Substitutions in a helical minibinder against the NrdR repressor

A phenylalanine sits at the center of the binding site on NrdR, a transcriptional repressor from Delftia acidovorans. Valine, isoleucine and methionine side chains extend it into a hydrophobic patch, bordered by lysines and arginines. The design is a 71-residue minibinder with two helices. All structures and binding effects described here are computed, not measured, and may be mistaken.

Target sequence: MKCPFCSHPDTQVVETREAEDGGFIRRRRQCGGCDKRFTTYERPEVSFPAIVKKDGRRIEYERAKLLGSFKIALRKRPVSTEQIDAAIERIEERLRNLGEREVLSSRLGEMVMRELKLLDKVGYIRYASVYRSFEDVDDFKNVMDEVRNPG

Starting binder sequence: NRRRRRRRQERQLRRLMRKIERLYRIYKAALKRRDAIDEDDEEAEEAQAIYEIADDELFDVVRRYFEVLAQ

Predicted complex (target, then binder):
Amino acid sequence: MKCPFCSHPDTQVVETREAEDGGFIRRRRQCGGCDKRFTTYERPEVSFPAIVKKDGRRIEYERAKLLGSFKIALRKRPVSTEQIDAAIERIEERLRNLGEREVLSSRLGEMVMRELKLLDKVGYIRYASVYRSFEDVDDFKNVMDEVRNPG
Amino acid sequence: NRRRRRRRQERQLRRLMRKIERLYRIYKAALKRRDAIDEDDEEAEEAQAIYEIADDELFDVVRRYFEVLAQ
């Protein structure tokens, strides 16, 4: 690892400690060039899967696009920014925990619908009417019945 | 009595559902028109506005349906 002070290529570990919770490794390093010491932290990197669209295209997961979907579905609904952020954080946690390099957009859509159903019935129906590509009023009425009789 | 209130509620829900059916058809037509128009077209802004009005009207009645249901 390069020294952050002089860019010398060789730095040596002089001390290692694991975090109490096991979430990271703390290392103390000394530069072989300038003798200065610095601390580094080692943490696992867990990234979001790519989103695979219905046409097979792969796109990066973007929190902003997900937030936009919630804002559209919950337009004029009494749902706080805090509630929306918490729902998105739950979806992001599920995406990270899949441990997969990609996920179908339909699976992500199902996660959104699950969260919307808990947040607001009208917002759920609004999202479903777009996400499920309803063609006739009977499809719309079926979603309304689903919300009316959730068992 | 409870039986009379349930019958009144059911009539109200049926009236709201008929309105939802009509508004849904308007909403779908507006959505189809918007989606068929190129974003660069001079009509795109008007099509979006028509869609937004239809969307607002439909989902306001949907909201009212669930308010009546909860009574």
């Amino acid at each position: 690892m390069k020294c952050p002070f002089c860019s010398h290529p060789d730095t040596q570990v002089v001390e290692t400690r694991e975090a109490e919770d096991g979430g990271f490794i703390r290392r103390r390093r000394q530069c072989g060039g300038c003798d200065k010491r610095f601390t580094t932290y080692e943490r696992p990197e867990v990234s979001f899967p790519a989103i695979v669209k219905k046409d097979g295209r792969r796109i990066e997961y973007e929190r902003a696009k997900l937030l936009g979907s919630f804002k559209i579905a919950l337009r004029k609904r009494p749902v706080s920014t805090e509630q929306i952020d918490a729902a998105i954080e739950r979806i992001e946690e599920r995406l990270r925990n899949l441990g997969e390099r990609e996920v179908l957009s339909s699976r992500l859509g199902e996660m959104v619908m699950r969260e919307l159903k808990l947040l607001d019935k009208v917002g759920y129906i609004r999202y479903a009417s777009v996400y499920r590509s309803f063609e006739d009023v009977d499809d719309f009425k079926n979603v309304m019945d689903e919300v009316r009789n959730p068992g | 009595n409870r039986r009379r209130r349930r019958r009144r509620q059911e009539r109200q829900l049926r009236r709201l559902m008929r309105k939802i059916e009509r508004l849904y058809r308007i909403y779908k037509a507006a959505l189809k028109r918007r989606d068929a128009i190129d974003e660069d077209d001079e009509e795109a802004e008007e099509a979006q506005a028509i869609y937004e009005i239809a969307d607002d009207e439909l989902f306001d009645v949907v909201r009212r349906y669930f308010e009546v249901l909860a009574q």

In the starting model, binder Ile20, Tyr24, Leu58, Phe59 and Val62 surround target Phe140. The binder's second helix also passes a basic target loop formed by Arg75, Lys76 and Arg77. Each candidate is made from and compared with the reference, the best design so far, which is initially the starting design. Substitutions carry forward only when a candidate becomes the reference.

The first candidate has alanine in place of Tyr24, which rests against target Asp136, Val137 and Phe140, and asparagine in place of Asp56, which forms salt bridges with target Arg75 and Lys76. The modelled interaction gets weaker. Ala24 reaches only Phe140, and Asn56 keeps just a hydrogen bond to Arg75. Either the lost ring or the lost charge could be responsible.

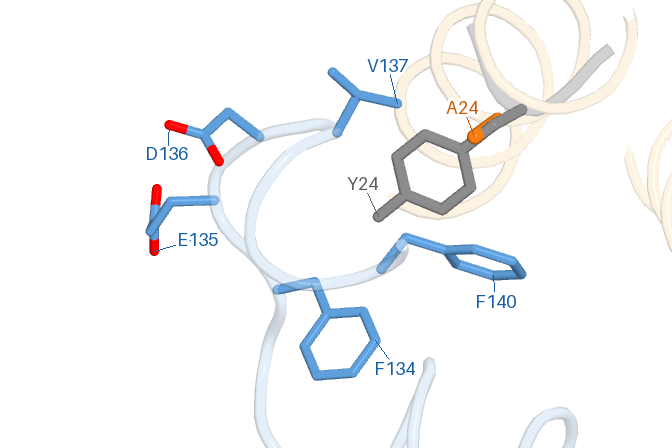
Alanine in place of binder Tyr24 near target Asp136, Val137 and Phe140, with the old side chain gray, the new one orange and target residues blue. Here and below, any dashes link polar atoms that lie close in one sampled model; the description keeps to bonds found in a majority of the models.

The next candidate pairs asparagine in place of Asp56, opposite the basic loop, with asparagine in place of Arg2, which has no stable target contact. Predicted binding is essentially unchanged. Asn56 again hydrogen-bonds to target Arg75, suggesting that the charge is dispensable and that the earlier loss comes from removing Tyr24.

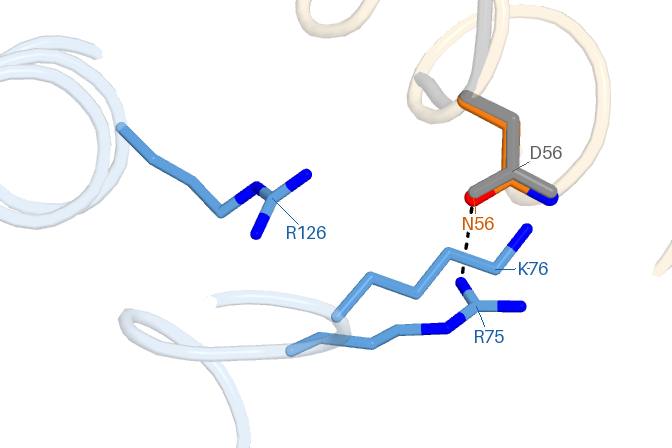
Asparagine in place of binder Asp56, with target Arg75, Lys76 and Arg126.

Valine in place of Tyr24, beside the central phenylalanine, is tested with glutamine in place of Leu69, which leans on target Arg148. The modelled interaction holds about level. Val24 retains target Val137 and Phe140, binder Tyr27 settles against target Ser129 and Phe134, and Gln69 only grazes the target. A branched side chain may preserve enough of the hydrophobic contact at position 24.

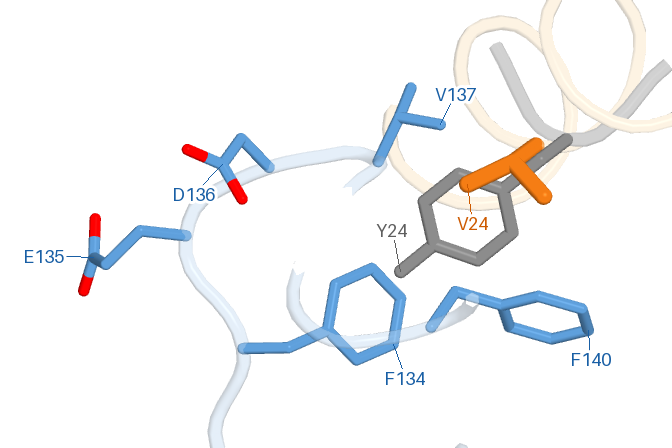
Valine in place of binder Tyr24, with target Asp136, Val137 and Phe140.

Asparagine in place of the salt-bridging Asp56 is now combined with alanine in place of Arg63, which lies against target Arg77. The pair is predicted to improve binding, and this candidate becomes the reference. Ala63 hardly reaches Arg77, Asn56 hydrogen-bonds to target Arg75, and binder Asp60 gains a salt bridge with target Lys76. Since Asn56 appears neutral in an earlier candidate, relief of repulsion between the arginines is the likely explanation.

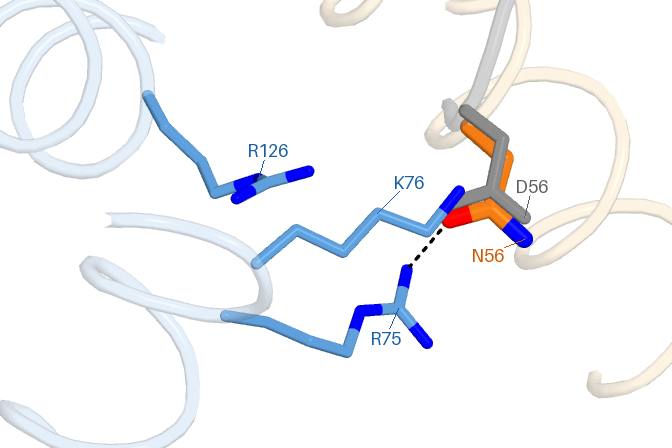
Asparagine in place of binder Asp56, beside target Arg75, Lys76 and Arg126.

Another candidate puts alanine in place of both Tyr24, which covers target Asp136, Val137 and Phe140, and Leu69, which meets target Arg148. The result is a weaker modelled interaction. Ala69 still touches Arg148, whereas Ala24 keeps only Phe140 and binder Ile20 loses that residue. Reduced packing around position 24 is the more plausible cause.

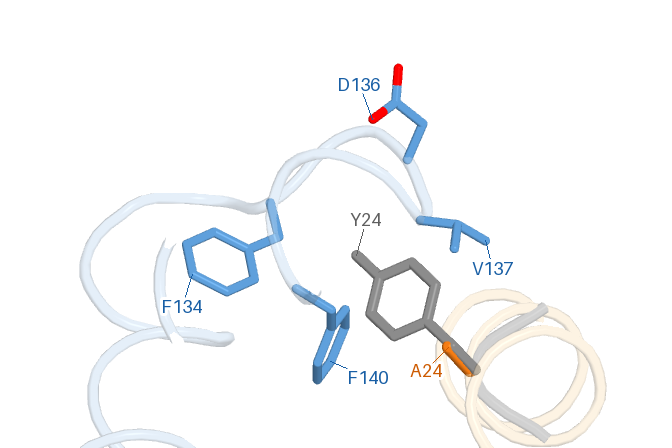
Alanine in place of binder Tyr24, with target Phe134, Asp136, Val137 and Phe140.

Glutamine in place of Tyr27, which hydrogen-bonds to target Ser129 in the reference, comes with aspartate in place of Glu67, which has no lasting target partner. Predicted binding stays about the same. Neither new residue engages the target steadily, so the bond to Ser129 seems minor or is offset by shifts elsewhere.

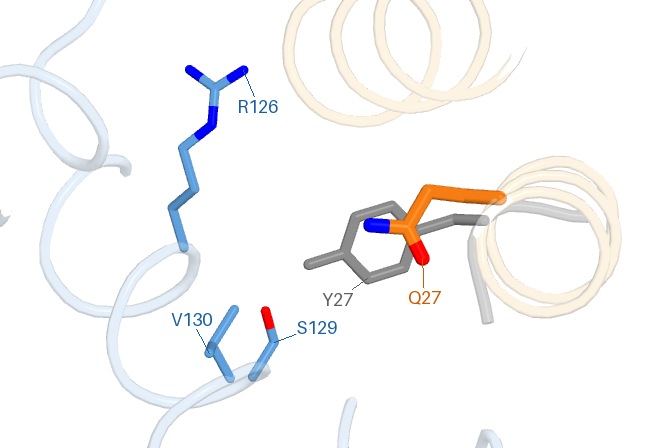
Glutamine in place of binder Tyr27, with target Arg126, Ser129 and Val130.

The next candidate carries glutamine in place of Glu10, alanine in place of Lys28 and serine in place of Ala36. Of the old residues, only Lys28 holds the target, through a hydrogen bond to the Phe134 backbone. The modelled interaction gets slightly stronger, and all three substitutions enter the reference. None makes a stable contact, although binder Tyr27 now rests against target Ser129. The contacts do not clearly explain the gain.

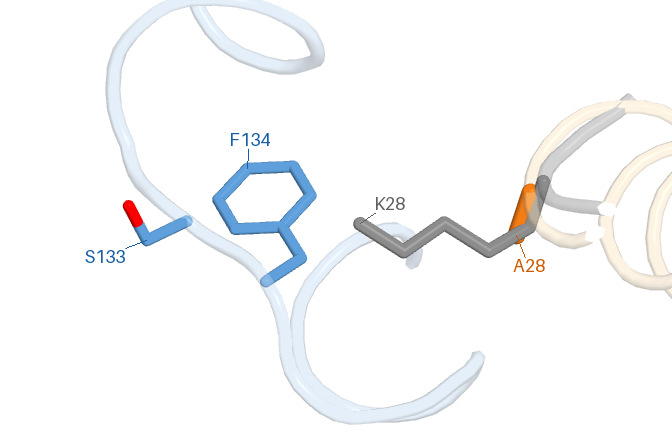
Alanine in place of binder Lys28, with target Ser133 and Phe134.

Alanine in place of Tyr24, over the hydrophobic patch, is joined by asparagine in place of Asp55, which forms salt bridges with target Arg75 and Arg126. There is little change in predicted binding. Ala24 touches only target Phe140, and Asn55 hydrogen-bonds to Arg126. Binder Tyr27 moves onto Phe140, but it also does so in a less successful Ala24 candidate, so this tolerance remains unexplained.

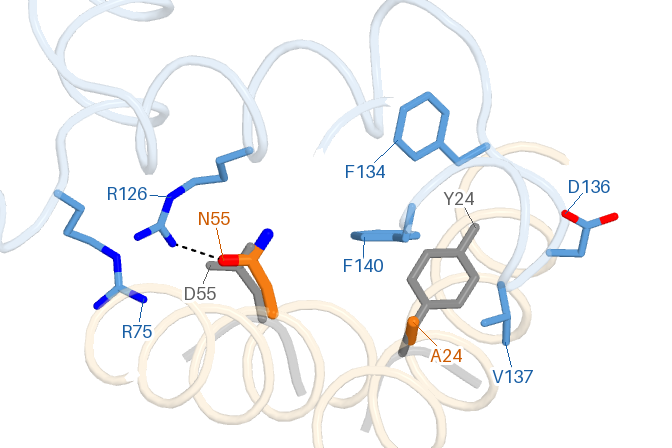
Alanine in place of binder Tyr24 and asparagine in place of Asp55, with target Arg75, Arg126, Val137 and Phe140.

Phenylalanine in place of Met17, which lies along target Lys141 and Met144, accompanies lysine in place of Asn56, the hydrogen-bond partner of target Arg75. Together they are predicted to impair binding severely. Phe17 keeps the same neighbors, but binder Glu21 loses its salt bridge to Lys141. Lys56 brings positive charge close to target Lys76, whose bridge to binder Asp60 disappears. Repulsion and crowding may both contribute.

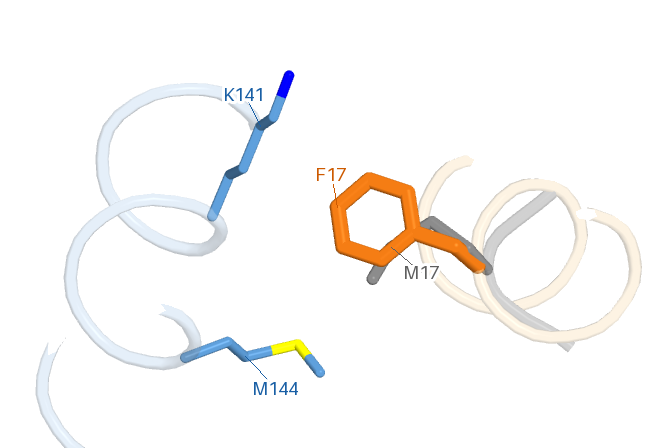
Phenylalanine in place of binder Met17, with target Lys141 and Met144.

One candidate combines leucine in place of Tyr27, which contacts target Ser129, with tyrosine in place of Phe59, which sits among target Val122, Ile125, Arg126 and Phe140. In the model, the interaction weakens. Leu27 has no stable contact, Tyr59 exchanges Val122 for a hydrogen bond to Ser129, and binder Met17 and Ile20 lose target Met144. The added hydroxyl may shift how the helices sit, though its effect is not isolated.

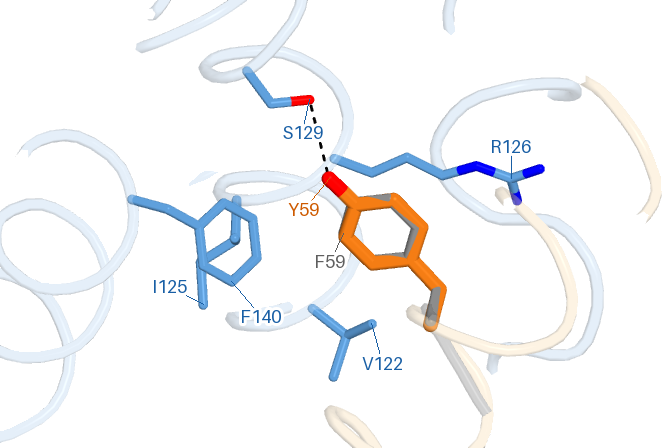
Tyrosine in place of binder Phe59, with target Ile125, Arg126, Ser129 and Phe140.

Phenylalanine in place of Tyr24, on target Asp136, Val137 and Phe140, is tried with valine in place of Tyr65, which touches target Met144 and hydrogen-bonds to Arg148. This combination is predicted to impair binding. Phe24 keeps the old contacts and adds target Phe134 and Glu135. Val65 retains Met144 but cannot make the bond, and binder Phe66 loses Met144, which points tentatively to position 65.

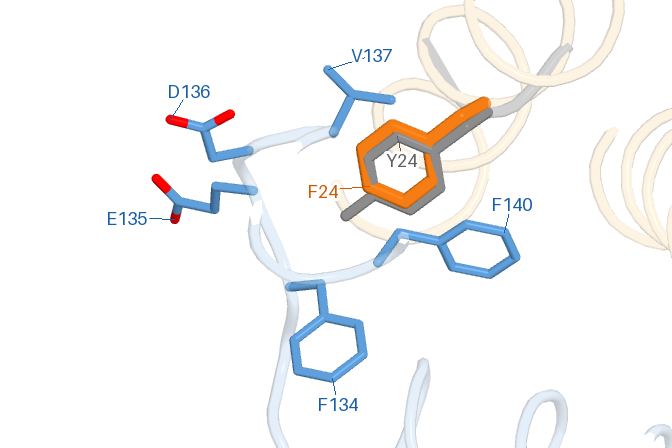
Phenylalanine in place of binder Tyr24, with target Phe134, Glu135, Val137 and Phe140.

Tryptophan in place of Tyr24, on that same surface, is paired with proline in place of Asp38, a loop residue without a steady target contact. A slightly stronger modelled interaction makes this candidate the reference. Trp24 covers target Asp136, Val137 and Phe140, while binder Tyr27 gives up its hydrogen bond to target Ser129. The larger ring may fit more fully, or proline may stiffen the binder's loop.

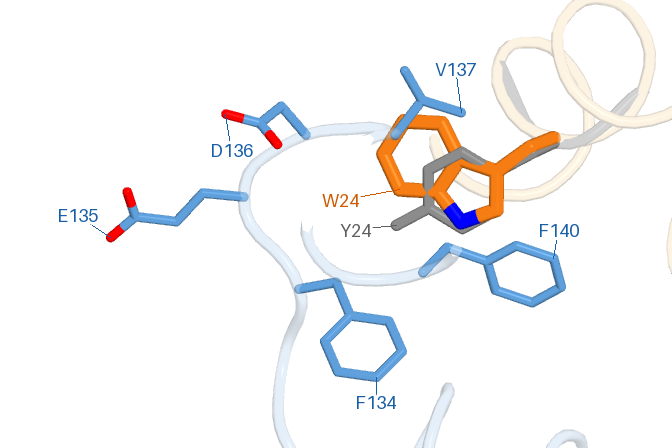
Tryptophan in place of binder Tyr24, with target Asp136, Val137 and Phe140.

Alanine in place of Trp24, which spans target Asp136, Val137 and Phe140, comes with glycine in place of Ala63, which brushes target Arg77 and Val122. The modelled interaction gets weaker. Ala24 keeps only Phe140, binder Ile20 loses it, and Gly63 remains marginal. The lost packing resembles that of other Ala24 candidates, most of which also fall behind, and glycine may additionally loosen the helix.

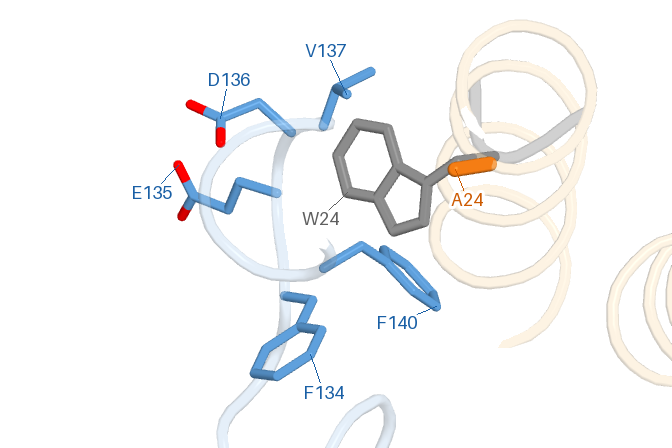
Alanine in place of binder Trp24, with target Asp136, Val137 and Phe140.

Leucine in place of Asn56, which hydrogen-bonds to target Arg75, is tested with tryptophan in place of Phe59, which rests on target Ile125, Arg126 and Phe140. The modelled interaction becomes much weaker. Leu56 only skims the basic loop, Trp59 adds target Ser129, and binder Met17 and Ile20 lose target Met144. The larger ring may displace the binder, while leucine offers the loop no polar partner.

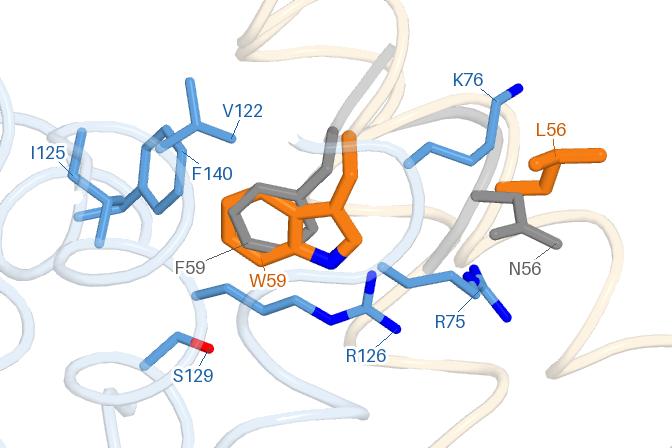
Tryptophan in place of binder Phe59 and leucine in place of Asn56, with target Arg75, Ile125, Arg126, Ser129 and Phe140.

A further candidate has aspartate in place of Glu52, which lacks a stable target contact, and phenylalanine in place of Ala63, at the edge of target Arg77 and Val122. The substitutions are predicted to impair binding. Asp52 stays unengaged, Phe63 lies against Arg77, and binder Asp55 loses its salt bridge to target Arg75. Bulk here may disturb the fit along the basic loop.

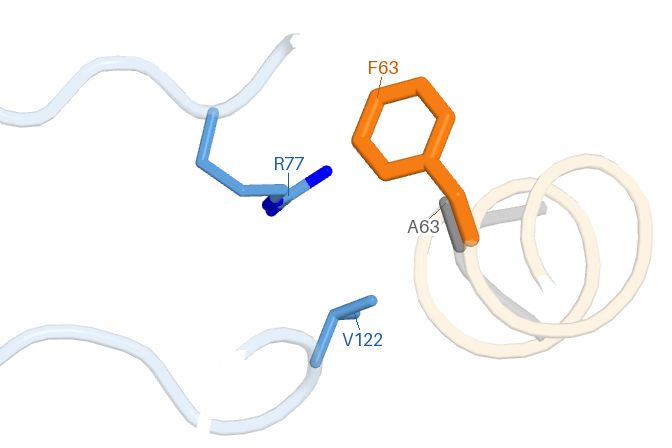
Phenylalanine in place of binder Ala63, with target Arg77 and Val122.

Glutamine in place of Ile20, tyrosine in place of Asp60 and isoleucine in place of Phe66 are tried together. Ile20 touches target Phe140 and Met144, Asp60 pairs with target Lys76, and Phe66 spans target Lys121, Ile125, Met144, Val147 and Arg148. A weaker modelled interaction follows. Gln20 keeps only Phe140, Tyr60 loses the salt bridge, and Ile66 reaches just target Lys121, Val122 and Val147. Any of these losses could contribute.

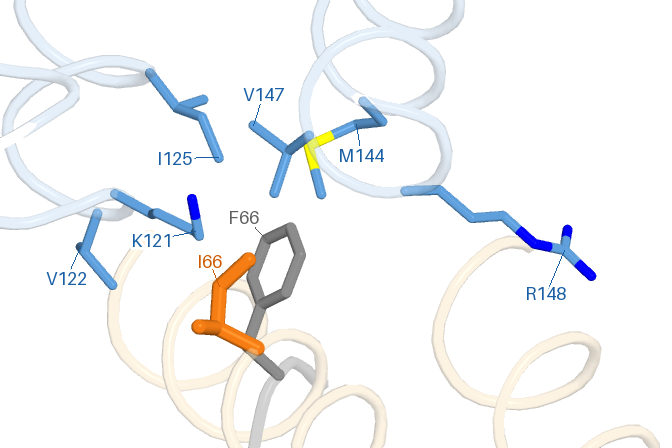
Isoleucine in place of binder Phe66, with target Lys121, Val122, Ile125, Met144, Val147 and Arg148.

Another candidate has phenylalanine in place of Met17, which lies on target Lys141 and Met144, with isoleucine in place of Trp24 and tyrosine in place of Phe59, both beside target Phe140. It is predicted to impair binding greatly. Phe17 adds target Val137, Ile24 loses target Asp136, and Tyr59 hydrogen-bonds to target Ser129. Binder Glu21 loses its bridge to Lys141 and Ile20 loses Met144, echoing the earlier Phe17 and Tyr59 candidates, so several disturbances may combine.

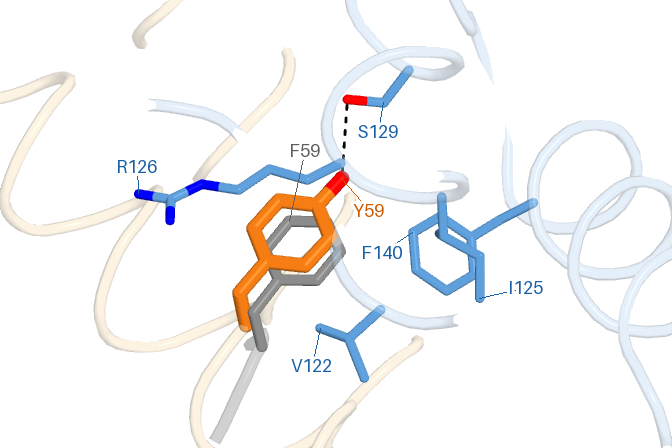
Tyrosine in place of binder Phe59, with target Ile125, Arg126, Ser129 and Phe140.

The best design overall is the reference carrying Gln10, Trp24, Ala28, Ser36, Pro38, Asn56 and Ala63. Its modelled interaction is far stronger than that of the starting design, and its interface is predicted with confidence.

Final binder sequence: NRRRRRRRQQRQLRRLMRKIERLWRIYAAALKRRDSIPEDDEEAEEAQAIYEIADNELFDVVARYFEVLAQ

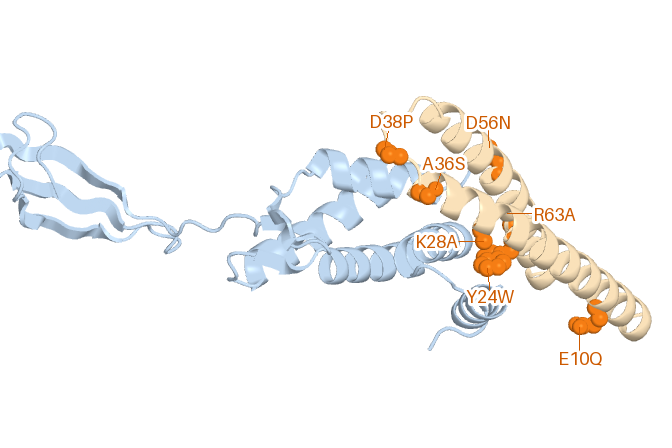
The final complex, with the target pale blue, the binder pale orange and side chains that differ from the start as orange spheres.

The predictions favor a hydrophobic binder face around target Phe140 and Met144, built from Met17, Ile20, Leu58, Phe59, Val62, Tyr65 and Phe66. Binder position 24 does best with enough bulk to reach target Val137 as well: tryptophan or tyrosine serves, valine appears tolerated, and alanine usually falls short. At the basic rim, the favored design pairs binder Glu21 with target Lys141, Asp55 with Arg75 and Arg126, and Asp60 with Lys76, and has asparagine at position 56 and alanine at 63. The models argue against positive charge at binder positions 56 and 63, larger side chains at 17, 59 and 63, and loss of the rings at 65 and 66, although each preference is inferred from substitutions made in combination.